# Shaping an antibody Fv against AP-1 complex subunit gamma-1

The starting design is an antibody Fv that rests its heavy-chain loops on loops of the target and its light-chain loops mainly on neighbouring strands. The target is AP-1 complex subunit gamma-1 isoform X1 from Zeugodacus cucurbitae, possibly a single domain of it. Every structure and every effect on binding here is a computed judgment about a modelled interface, not a measurement.

Target sequence: MDRNPQGPILTVLNKNDLLVQLVPVRRNDHLQIFMTTTNNSPTTLEEYICQAAVPRAFSLQMLSPSAMVLPPGGVITQELRVVSTSNAILRMRLRILYTVDGQLVVEQTEVTGFPDAALE

Starting design: VH: EVQLVESGGGLVQPKGSLKLSCATSGFTFSDYTMHWVRQAPGKDLEWVARIRPKLLNYATYYAASVKDRITISRDDSQSMLYLEMNSLRSEDTAMYYCVRILSPEIPQALGFWGQGTTLTVSS VL: EIQMTQTTSSLSASLGDRVTISCRASQDVVDVVNWYQQQPDGAVKLLIYYASTLHSGVPSRFSGSGSGTDYSLTITNLEQEDIATYFCQQVLSTEWTFGGGTKLEIK

This is the structural model for those sequences.
């Protein structure tokens, strides 16, 4: 029996031609999450940032994004790491911010369906 | 240490012109959006203008109350921010603050404020 | 243009009290609200950004909350140094706007 460490692709935002996806990967001592943000719009997105929050039973580390400017057809990648001290089910809240022509866009969403984040 | 030092304020006649300056130090000026915020005596804080860094094409944005009379500009080589004001009116009497964003990652927060320079438009 | 309203222009409280300063936006501002403290001498500091995130170096007795159109700043265990005017600000639209301010006095 093979265990696949990569979980399903989680689509967390598909709005305004912006696609945000998470790919969780179970590691021995943490849940590794690869986030991709794809700009399918004809406009450049600037000052991109993703903020994430997890429940108190979890510890979250966010690594730096690959860029903060997202031209049409571009992709930003960002890694997150989650450690759990319990058997709680992971829920994550995301806030995604970016500007278009000086106008701030804020999108907030809750994500579920993660693999178990508990240590081994 | 981040420092923002405004200068160029003073007493001016109505319909006159003035150019405010802000000398900056302690950070890589060319990476940061910069703002001007003013406050008339006994009144609210009023956002005036911002200018974005070179990476964002030096884009400028102005409050409607000052549009067409005020120009924000920067000199990245000298780490200087400017506010040029024309056709001055009595309502332009205020303390003018030079302001830096908190960080390039948090450009929506005005993290660092100068002490301000006072402009008085006499009647 | 998005207007920010602080209906309370002045507030008196005692040392050690808990106070809440309210701010209402003319439309949903999706938590992109900041709070500033202006000292009597005119110096301005950032306290809270994104409605609830405490800026580095700000005492933990300050907190922000709210959503949609209704936001608030709470100060617990008031100290003498908290004598100041407090401004909320929205940064959602291209033209950023401040509230009218709430002056806090301690008696």
């Amino acid at each position: 029996m093979d265990r696949n460490p990569q979980g399903p692709i989680l689509t967390v935002l598909n709005k305004n031609d912006l696609l945000v996806q998470l790919v969780p990967v179970r590691r021995n001592d943490h849940l590794q999450i690869f986030m991709t943000t794809t700009n399918n719009s004809p406009t450049t997105l600037e000052e991109y940032i993703c903020q994430a929050a997890v429940p108190r039973a979890f510890s979250l580390q966010m690594l730096s994004p690959s860029a903060m400017v997202l031209p049409p057809g571009g992709v930003i990648t960002q890694e997150l790491r989650v450690v759990s001290t319990s058997n709680a089910i992971l829920r994550m809240r995301l806030r995604i911010l970016y500007t278009v022509d000086g106008q701030l866009v804020v999108e907030q969403t809750e994500v579920t369906g993660f693999p178990d984040a508990a240590l081994e | 240490e981040v420092q923002l030092v405004e200068s160029g304020g003073g007493l001016v006649q109505p319909k006159g012109s003035l150019k405010l300056s802000c000398a900056t130090s302690g950070f890589t000026f060319s990476d940061y959006t910069m703002h001007w915020v003013r406050q008339a005596p006994g009144k609210d804080l009023e956002w005036v203008a911002r200018i974005r860094p070179k990476l964002l094409n030096y884009a400028t944005y102005y409050a409607a109350s000052v549009k067409d009379r005020i120009t924000i500009s920067r000199d990245d080589s000298q780490s200087m921010l400017y506010l040029e004001m024309n056709s001055l009116r009595s309502e332009d009497t205020a303390m003018y603050y030079c302001v830096r964003i908190l960080s390039p990652e948090i450009p929506q927060a005005l993290g660092f404020w100068g002490q301000g320079t006072t402009l008085t438009v006499s009647s | 243009e998005i207007q920010m309203t602080q209906t309370t222009s002045s507030l008196s409280a005692s040392l050690g009290d808990r106070v809440t300063i309210s701010c209402r936006a003319s439309q949903d501002v999706v938590d992109v609200v900041n709070w500033y403290q202006q000292q009597p001498d005119g110096a301005v500091k950032l306290l809270i950004y994104y409605a609830s995130t405490l800026h580095s170096g700000v005492p933990s007795r300050f907190s922000g909350s709210g959503s949609g159109t209704d936001y608030s700043l709470t100060i617990t265990n008031l100290e003498q140094e908290d004598i100041a005017t407090y401004f909320c600000q929205q940064v959602l639209s291209t033209e950023w706007t401040f509230g009218g301010g709430t002056k806090l006095e301690i008696k």

Numbering is sequential along each chain and follows no antibody scheme. Heavy-chain R52 forms salt bridges with the target's acidic pair, E46 and E47. Heavy-chain L56 lies against both, and heavy-chain P107 against E47. Heavy-chain Y61, a framework residue, covers target D101 and G102 and hydrogen-bonds to the G102 backbone, as does light-chain T94.

Heavy-chain Q108 and light-chain V32 and L92 gather around target L104, and the L92 backbone hydrogen-bonds to target Q103. Light-chain V30 meets target V106, light-chain D31 forms a salt bridge with target R95, and light-chain Y50 rests on target Q51 and L97.

Each candidate is made from the current lead and compared with it, beginning with this design.

## Around the target's G102 loop

Is the candidate with R to L at heavy-chain position 50 predicted to gain or lose affinity?

It is predicted to lose a great deal. R50, in CDR-H2, only grazes target G102, yet with leucine the complex cannot be modelled reliably. So light a contact does not explain the loss, though a long, charged side chain may support this region in a way that a shorter, nonpolar one cannot.

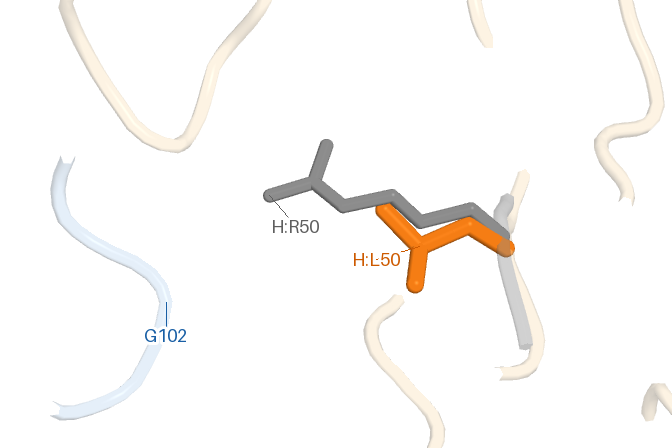
R to L at heavy-chain position 50, laid onto the earlier pose near target G102, with the old side chain gray, the new one orange and target residues blue. These views use one predicted model apiece and draw its polar contacts as dashes; a bond that most other predictions lack is treated as absent in the text.

Suppose a binder must be at least as good as the current lead. Does T to V at light-chain position 94 clear that bar?

Yes, and it is predicted to surpass it. In CDR-L3, threonine hydrogen-bonds to the backbone of target G102, whereas valine lies against target Q103. The two side chains have nearly the same shape, so the result suggests that a snug nonpolar contact is worth more here than the hydroxyl's bond. V94 joins the current lead.

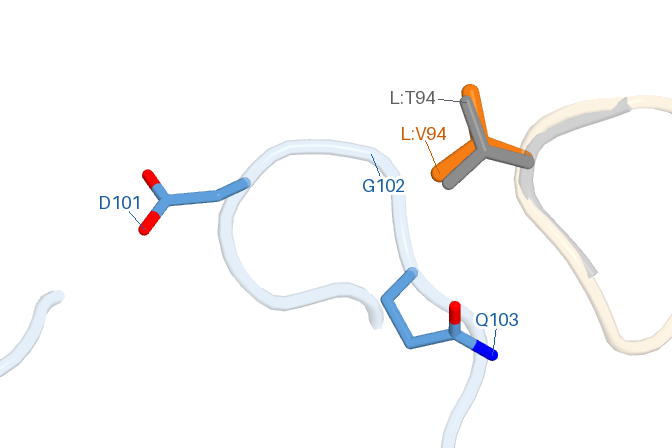
T to V at light-chain position 94, with target D101, G102 and Q103.

## CDR-H3 and the loops beside it

Do P to N at heavy-chain position 107, D to Y at light-chain position 31 and S to Q at light-chain position 93 together affect binding?

They seem to: predicted binding weakens sharply. In the current lead, heavy-chain P107 sits against target E47. Light-chain D31 now only skims target R95 and Q108, and light-chain S93 brushes target Q103. The candidate has no dependable placement, and with three simultaneous swaps none can be singled out.

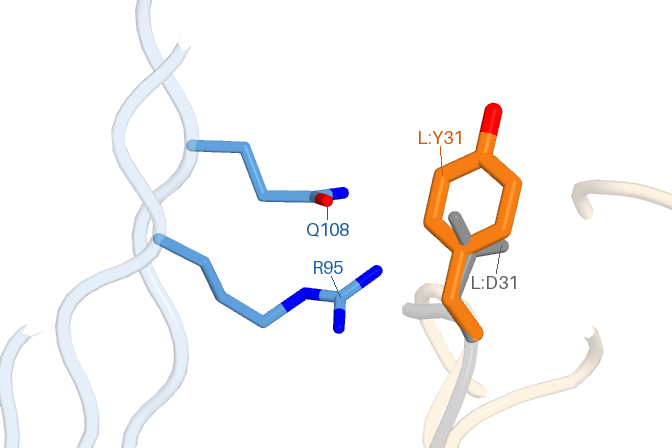
D to Y at light-chain position 31, laid onto the earlier pose, with target R95 and Q108.

Is binding impaired by P to H at heavy-chain position 107 alone?

Yes, the prediction is severe impairment. Proline rests on target E47, while histidine leaves the binding arrangement uncertain. Proline's ring restricts the backbone as well as offering a compact surface, so it may hold CDR-H3 in a shape that fits the target.

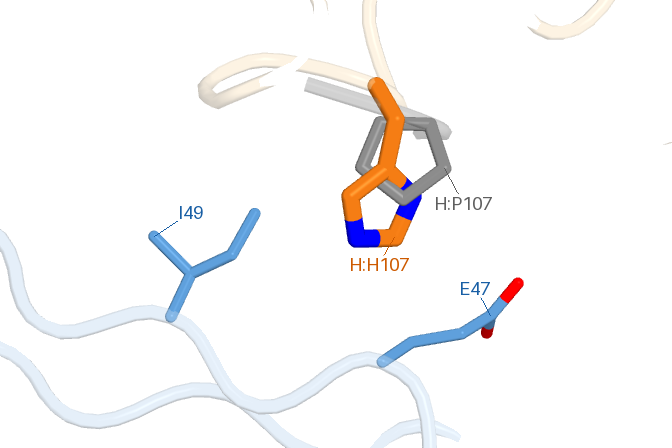
P to H at heavy-chain position 107, with target E47 and I49.

True or false: the candidate with Q to H at heavy-chain position 108 binds less tightly than the current lead.

False; it is predicted to bind more tightly. Glutamine lies against target L104, and histidine keeps that contact while adding a hydrogen bond to target E47. Elsewhere, the backbone of light-chain V30 gains a hydrogen bond to target R95. A ring with both a flat face and a hydrogen-bond donor plausibly suits a spot between a leucine and a glutamate. H108 is carried forward with light-chain V94.

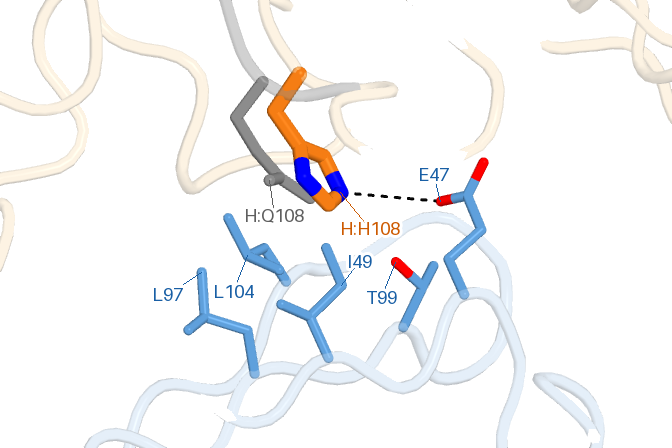
Q to H at heavy-chain position 108, with target E47, I49, L97, T99 and L104.

If P to L at heavy-chain position 107 were adopted, would it be worth keeping?

No, predicted binding declines steeply. Proline now touches both target E47 and I49. Leucine might seem a natural partner for isoleucine, but no trustworthy complex emerges. Nonpolar character alone is apparently not enough.

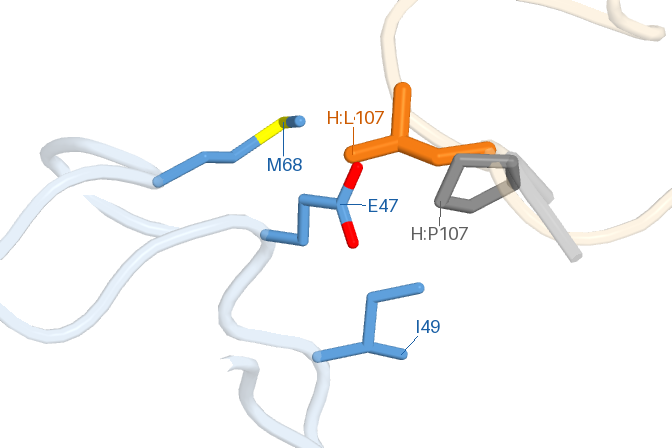
P to L at heavy-chain position 107, with target E47, I49 and M68.

Does P to K at heavy-chain position 107 raise or lower the expected affinity?

It lowers the expected affinity greatly. Lysine could in principle pair with target E47, yet proline's contacts with E47 and I49 give way to an unresolved interface. Aromatic, nonpolar and charged replacements all fare alike, which points to proline's rigidity or small size as the useful property.

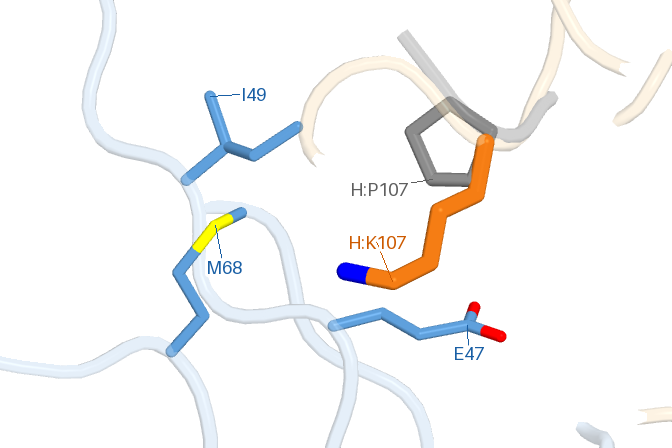
P to K at heavy-chain position 107, with target E47, I49 and M68.

## CDR-L1 near target R95 and V106

Is the candidate with V to Y at light-chain position 30 at least as good as the current lead?

Yes, it roughly matches it in the prediction. Like valine, tyrosine contacts target V106 and keeps the backbone hydrogen bond to target R95. The site seems to have room for a large ring without rewarding it, so the current lead stays.

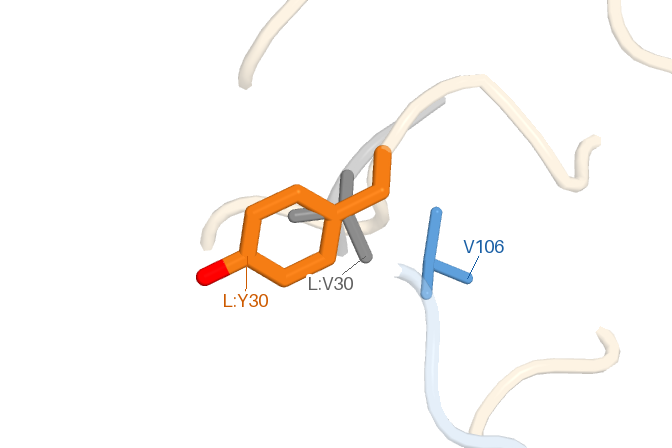
V to Y at light-chain position 30, with target V106.

Does D to N at light-chain position 31 affect how the antibody binds?

It seems to: modelled binding becomes far weaker. Aspartate has only a glancing contact with target R95 in the current lead, but asparagine yields no credible docking. This swap removes the charge while keeping nearly the same size. Attraction to the arginine may therefore matter even without a close salt bridge, which would also fit the earlier candidate carrying tyrosine here.

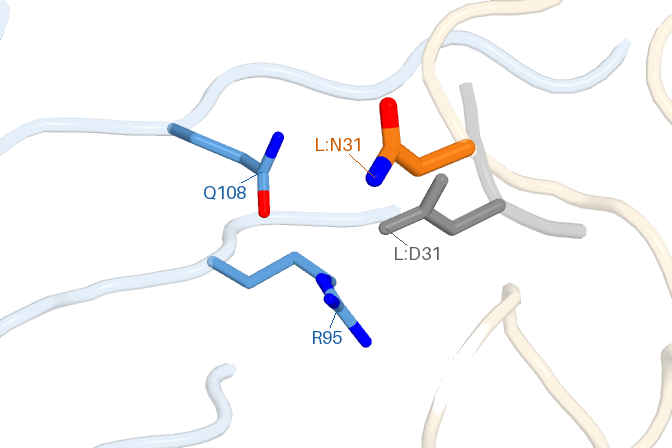
D to N at light-chain position 31, with target R95 and Q108.

Does V to S at light-chain position 30 impair binding?

No, predicted binding is about preserved. Serine still meets target V106, although the backbone hydrogen bond to target R95 disappears. That bond appears dispensable, and the position accepts both small and large side chains. With no gain, the current lead keeps valine.

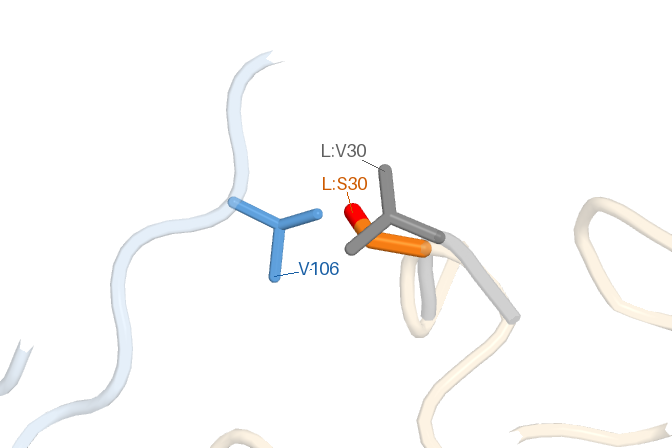
V to S at light-chain position 30, with target V106.

## The heavy chain near target G102 and M68

True or false: R to P at heavy-chain position 50 makes the antibody bind less tightly than the current lead.

True, it is expected to bind much less tightly. In the current lead, arginine hydrogen-bonds to the backbone of target G102. Proline cannot donate that bond, and the candidate settles into no convincing position. It might also distort the antibody's backbone, but the similar result with leucine suggests that losing arginine's reach and polarity is the shared problem.

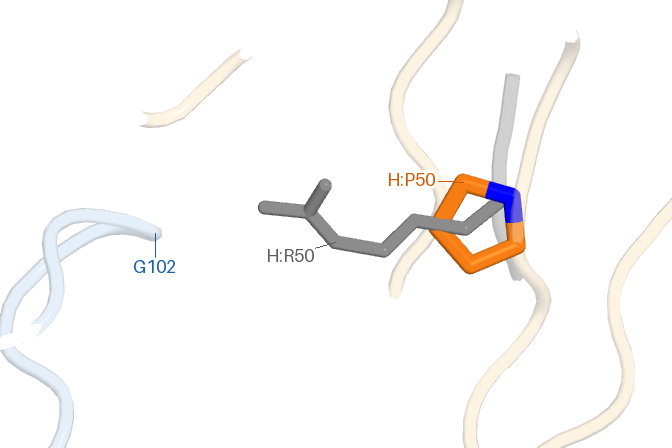
R to P at heavy-chain position 50, with target G102.

Would P to W at heavy-chain position 104 be worth keeping for binding purposes?

No, computed binding declines with it. This CDR-H3 proline hardly reaches target M68, while tryptophan makes a fuller contact. However, light-chain Y50 loses its contact with target L97. The bulky ring may shift how the antibody sits, or the loop may miss proline's stiffness. Either way, the added local contact does not give a better interface.

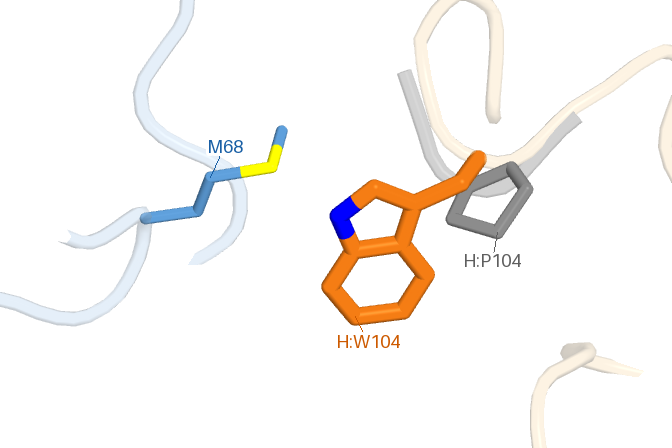
P to W at heavy-chain position 104, with target M68.

## The light chain along the target's strands

Does the candidate with D to M at light-chain position 31, Y to W at light-chain position 50 and S to N at light-chain position 93 gain or lose affinity?

It loses heavily in the prediction. Beforehand, Y50 in CDR-L2 covers target Q51 and L97, D31 grazes target R95, and S93 grazes target G102 and Q103. Afterwards the placement is too uncertain to describe. Losing the aspartate could be enough, given the asparagine result, so the other two swaps cannot be judged.

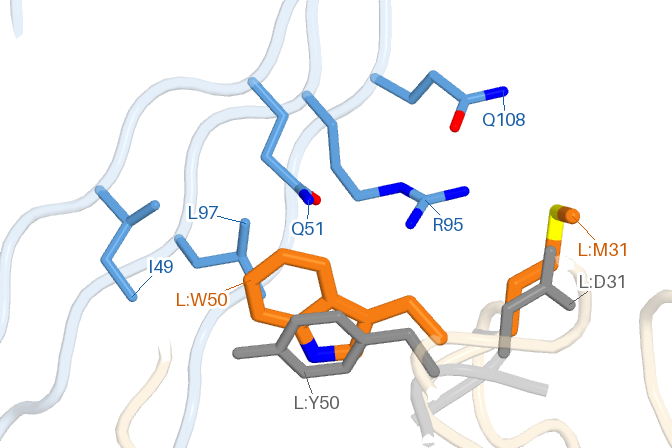
Y to W at light-chain position 50 and D to M at light-chain position 31, with target I49, Q51, R95, L97 and Q108.

With the current lead as the bar, does V to W at light-chain position 91 clear it?

No, it is predicted to fall far short. This CDR-L3 valine is only just within reach of target L104, and tryptophan gives no reliable complex. Several antibody side chains already surround L104, so there may be no room for a large ring.

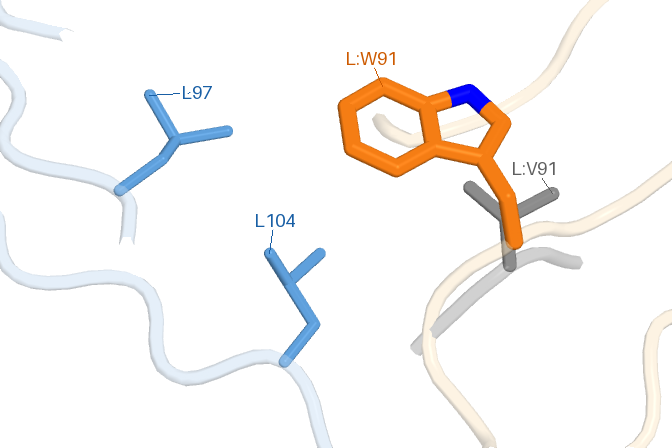
V to W at light-chain position 91, with target L97 and L104.

## Across both chains

Is binding affected by combining T to I at heavy-chain position 33, V to P at light-chain position 30 and V to L at light-chain position 94?

Apparently so: predicted binding is much weaker. Heavy-chain position 33, in CDR-H1, stays in marginal contact with target E47. Light-chain P30 still meets target V106 but lacks the backbone bond to target R95. Where light-chain V94 fits against target G102 and Q103, leucine only skims them and D101. Heavy-chain L56 also loses contact with target E47.

Serine at light-chain position 30 gave up the same R95 bond at no apparent cost, so that loss alone is an unlikely cause. The looser fit at light-chain position 94 may contribute, but no swap is isolated.

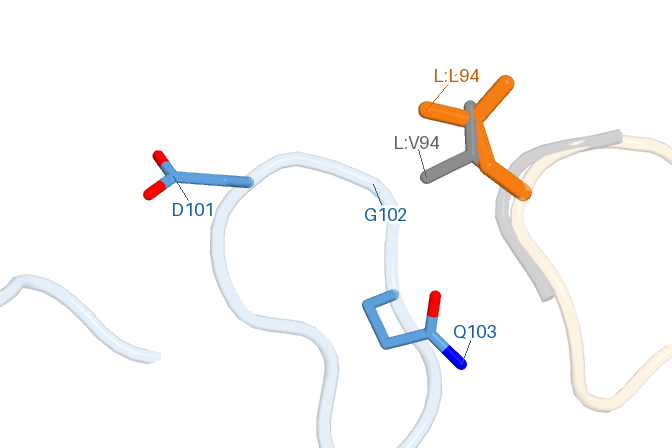
V to L at light-chain position 94, with target D101, G102 and Q103.

Is binding impaired by combining L to V at heavy-chain position 56, V to L at light-chain position 30 and S to G at light-chain position 93?

Not at all; it is predicted to be enhanced. In CDR-H2, leucine touches target E46 and E47, whereas valine touches E46 and V69, gaining a nonpolar partner. Light-chain L30 keeps the contact with target V106 and the backbone bond to R95. Light-chain G93, like serine, only brushes target G102 and Q103, though it may give the loop more freedom. The credit belongs to the set, and all three swaps are carried forward.

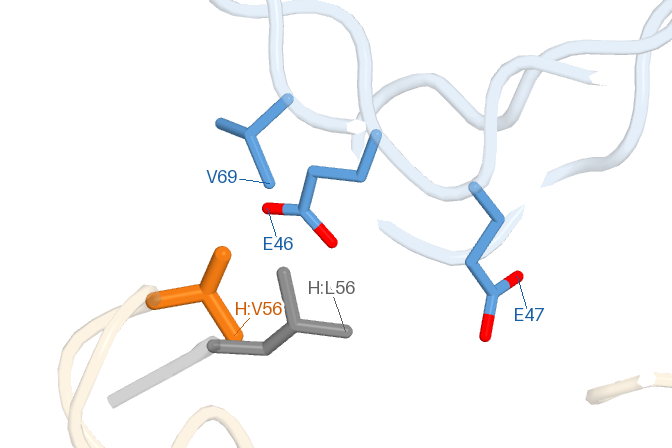
L to V at heavy-chain position 56, with target E46, E47 and V69.

## What this target wants from a binder

That last candidate is the best overall, with heavy-chain V56 and H108 and light-chain L30, G93 and V94. It is predicted to bind far better than the starting design, although confidence in its modelled interface is only moderate.

Final design: VH: EVQLVESGGGLVQPKGSLKLSCATSGFTFSDYTMHWVRQAPGKDLEWVARIRPKLVNYATYYAASVKDRITISRDDSQSMLYLEMNSLRSEDTAMYYCVRILSPEIPHALGFWGQGTTLTVSS VL: EIQMTQTTSSLSASLGDRVTISCRASQDVLDVVNWYQQQPDGAVKLLIYYASTLHSGVPSRFSGSGSGTDYSLTITNLEQEDIATYFCQQVLGVEWTFGGGTKLEIK

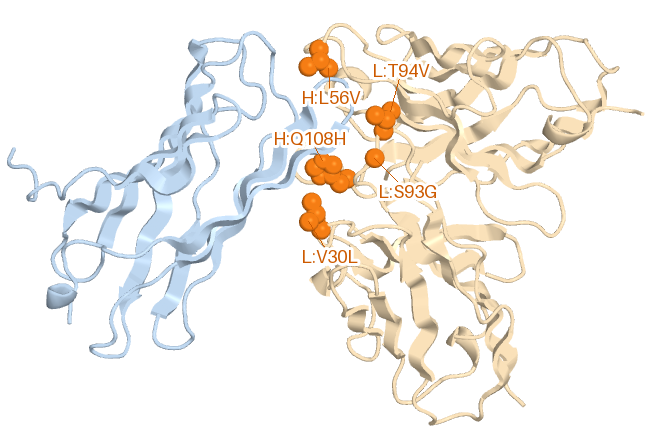
The whole final complex, with the target pale blue, the binder pale orange and the side chains that differ from the start as orange spheres.

At the target's acidic pair, the predictions favor a positive charge and a hydrogen-bond donor. Heavy-chain R52 forms salt bridges with E46 and E47, and heavy-chain H108 bonds to E47 while resting on target L104. Beside them, heavy-chain P107 fits against target E47 and I49, and nonpolar heavy-chain L55 and V56 meet target V69.

At the target's G102 loop, the favored design uses heavy-chain R50 and Y61 to hydrogen-bond to the backbone, with a compact valine at light-chain position 94 against target Q103. Light-chain V32 and L92 give target L104 nonpolar partners, and the L92 backbone bonds to both Q103 and L104. Near target R95, the predictions favor a negative charge at light-chain position 31. Light-chain position 30, by target V106, is more permissive.

The predictions argue against replacing heavy-chain R50 or P107, neutralizing light-chain D31, or putting tryptophan at heavy-chain position 104 or light-chain position 91. Even where a residue seems hardly to contact this target, they often favor preserving its charge or compact shape.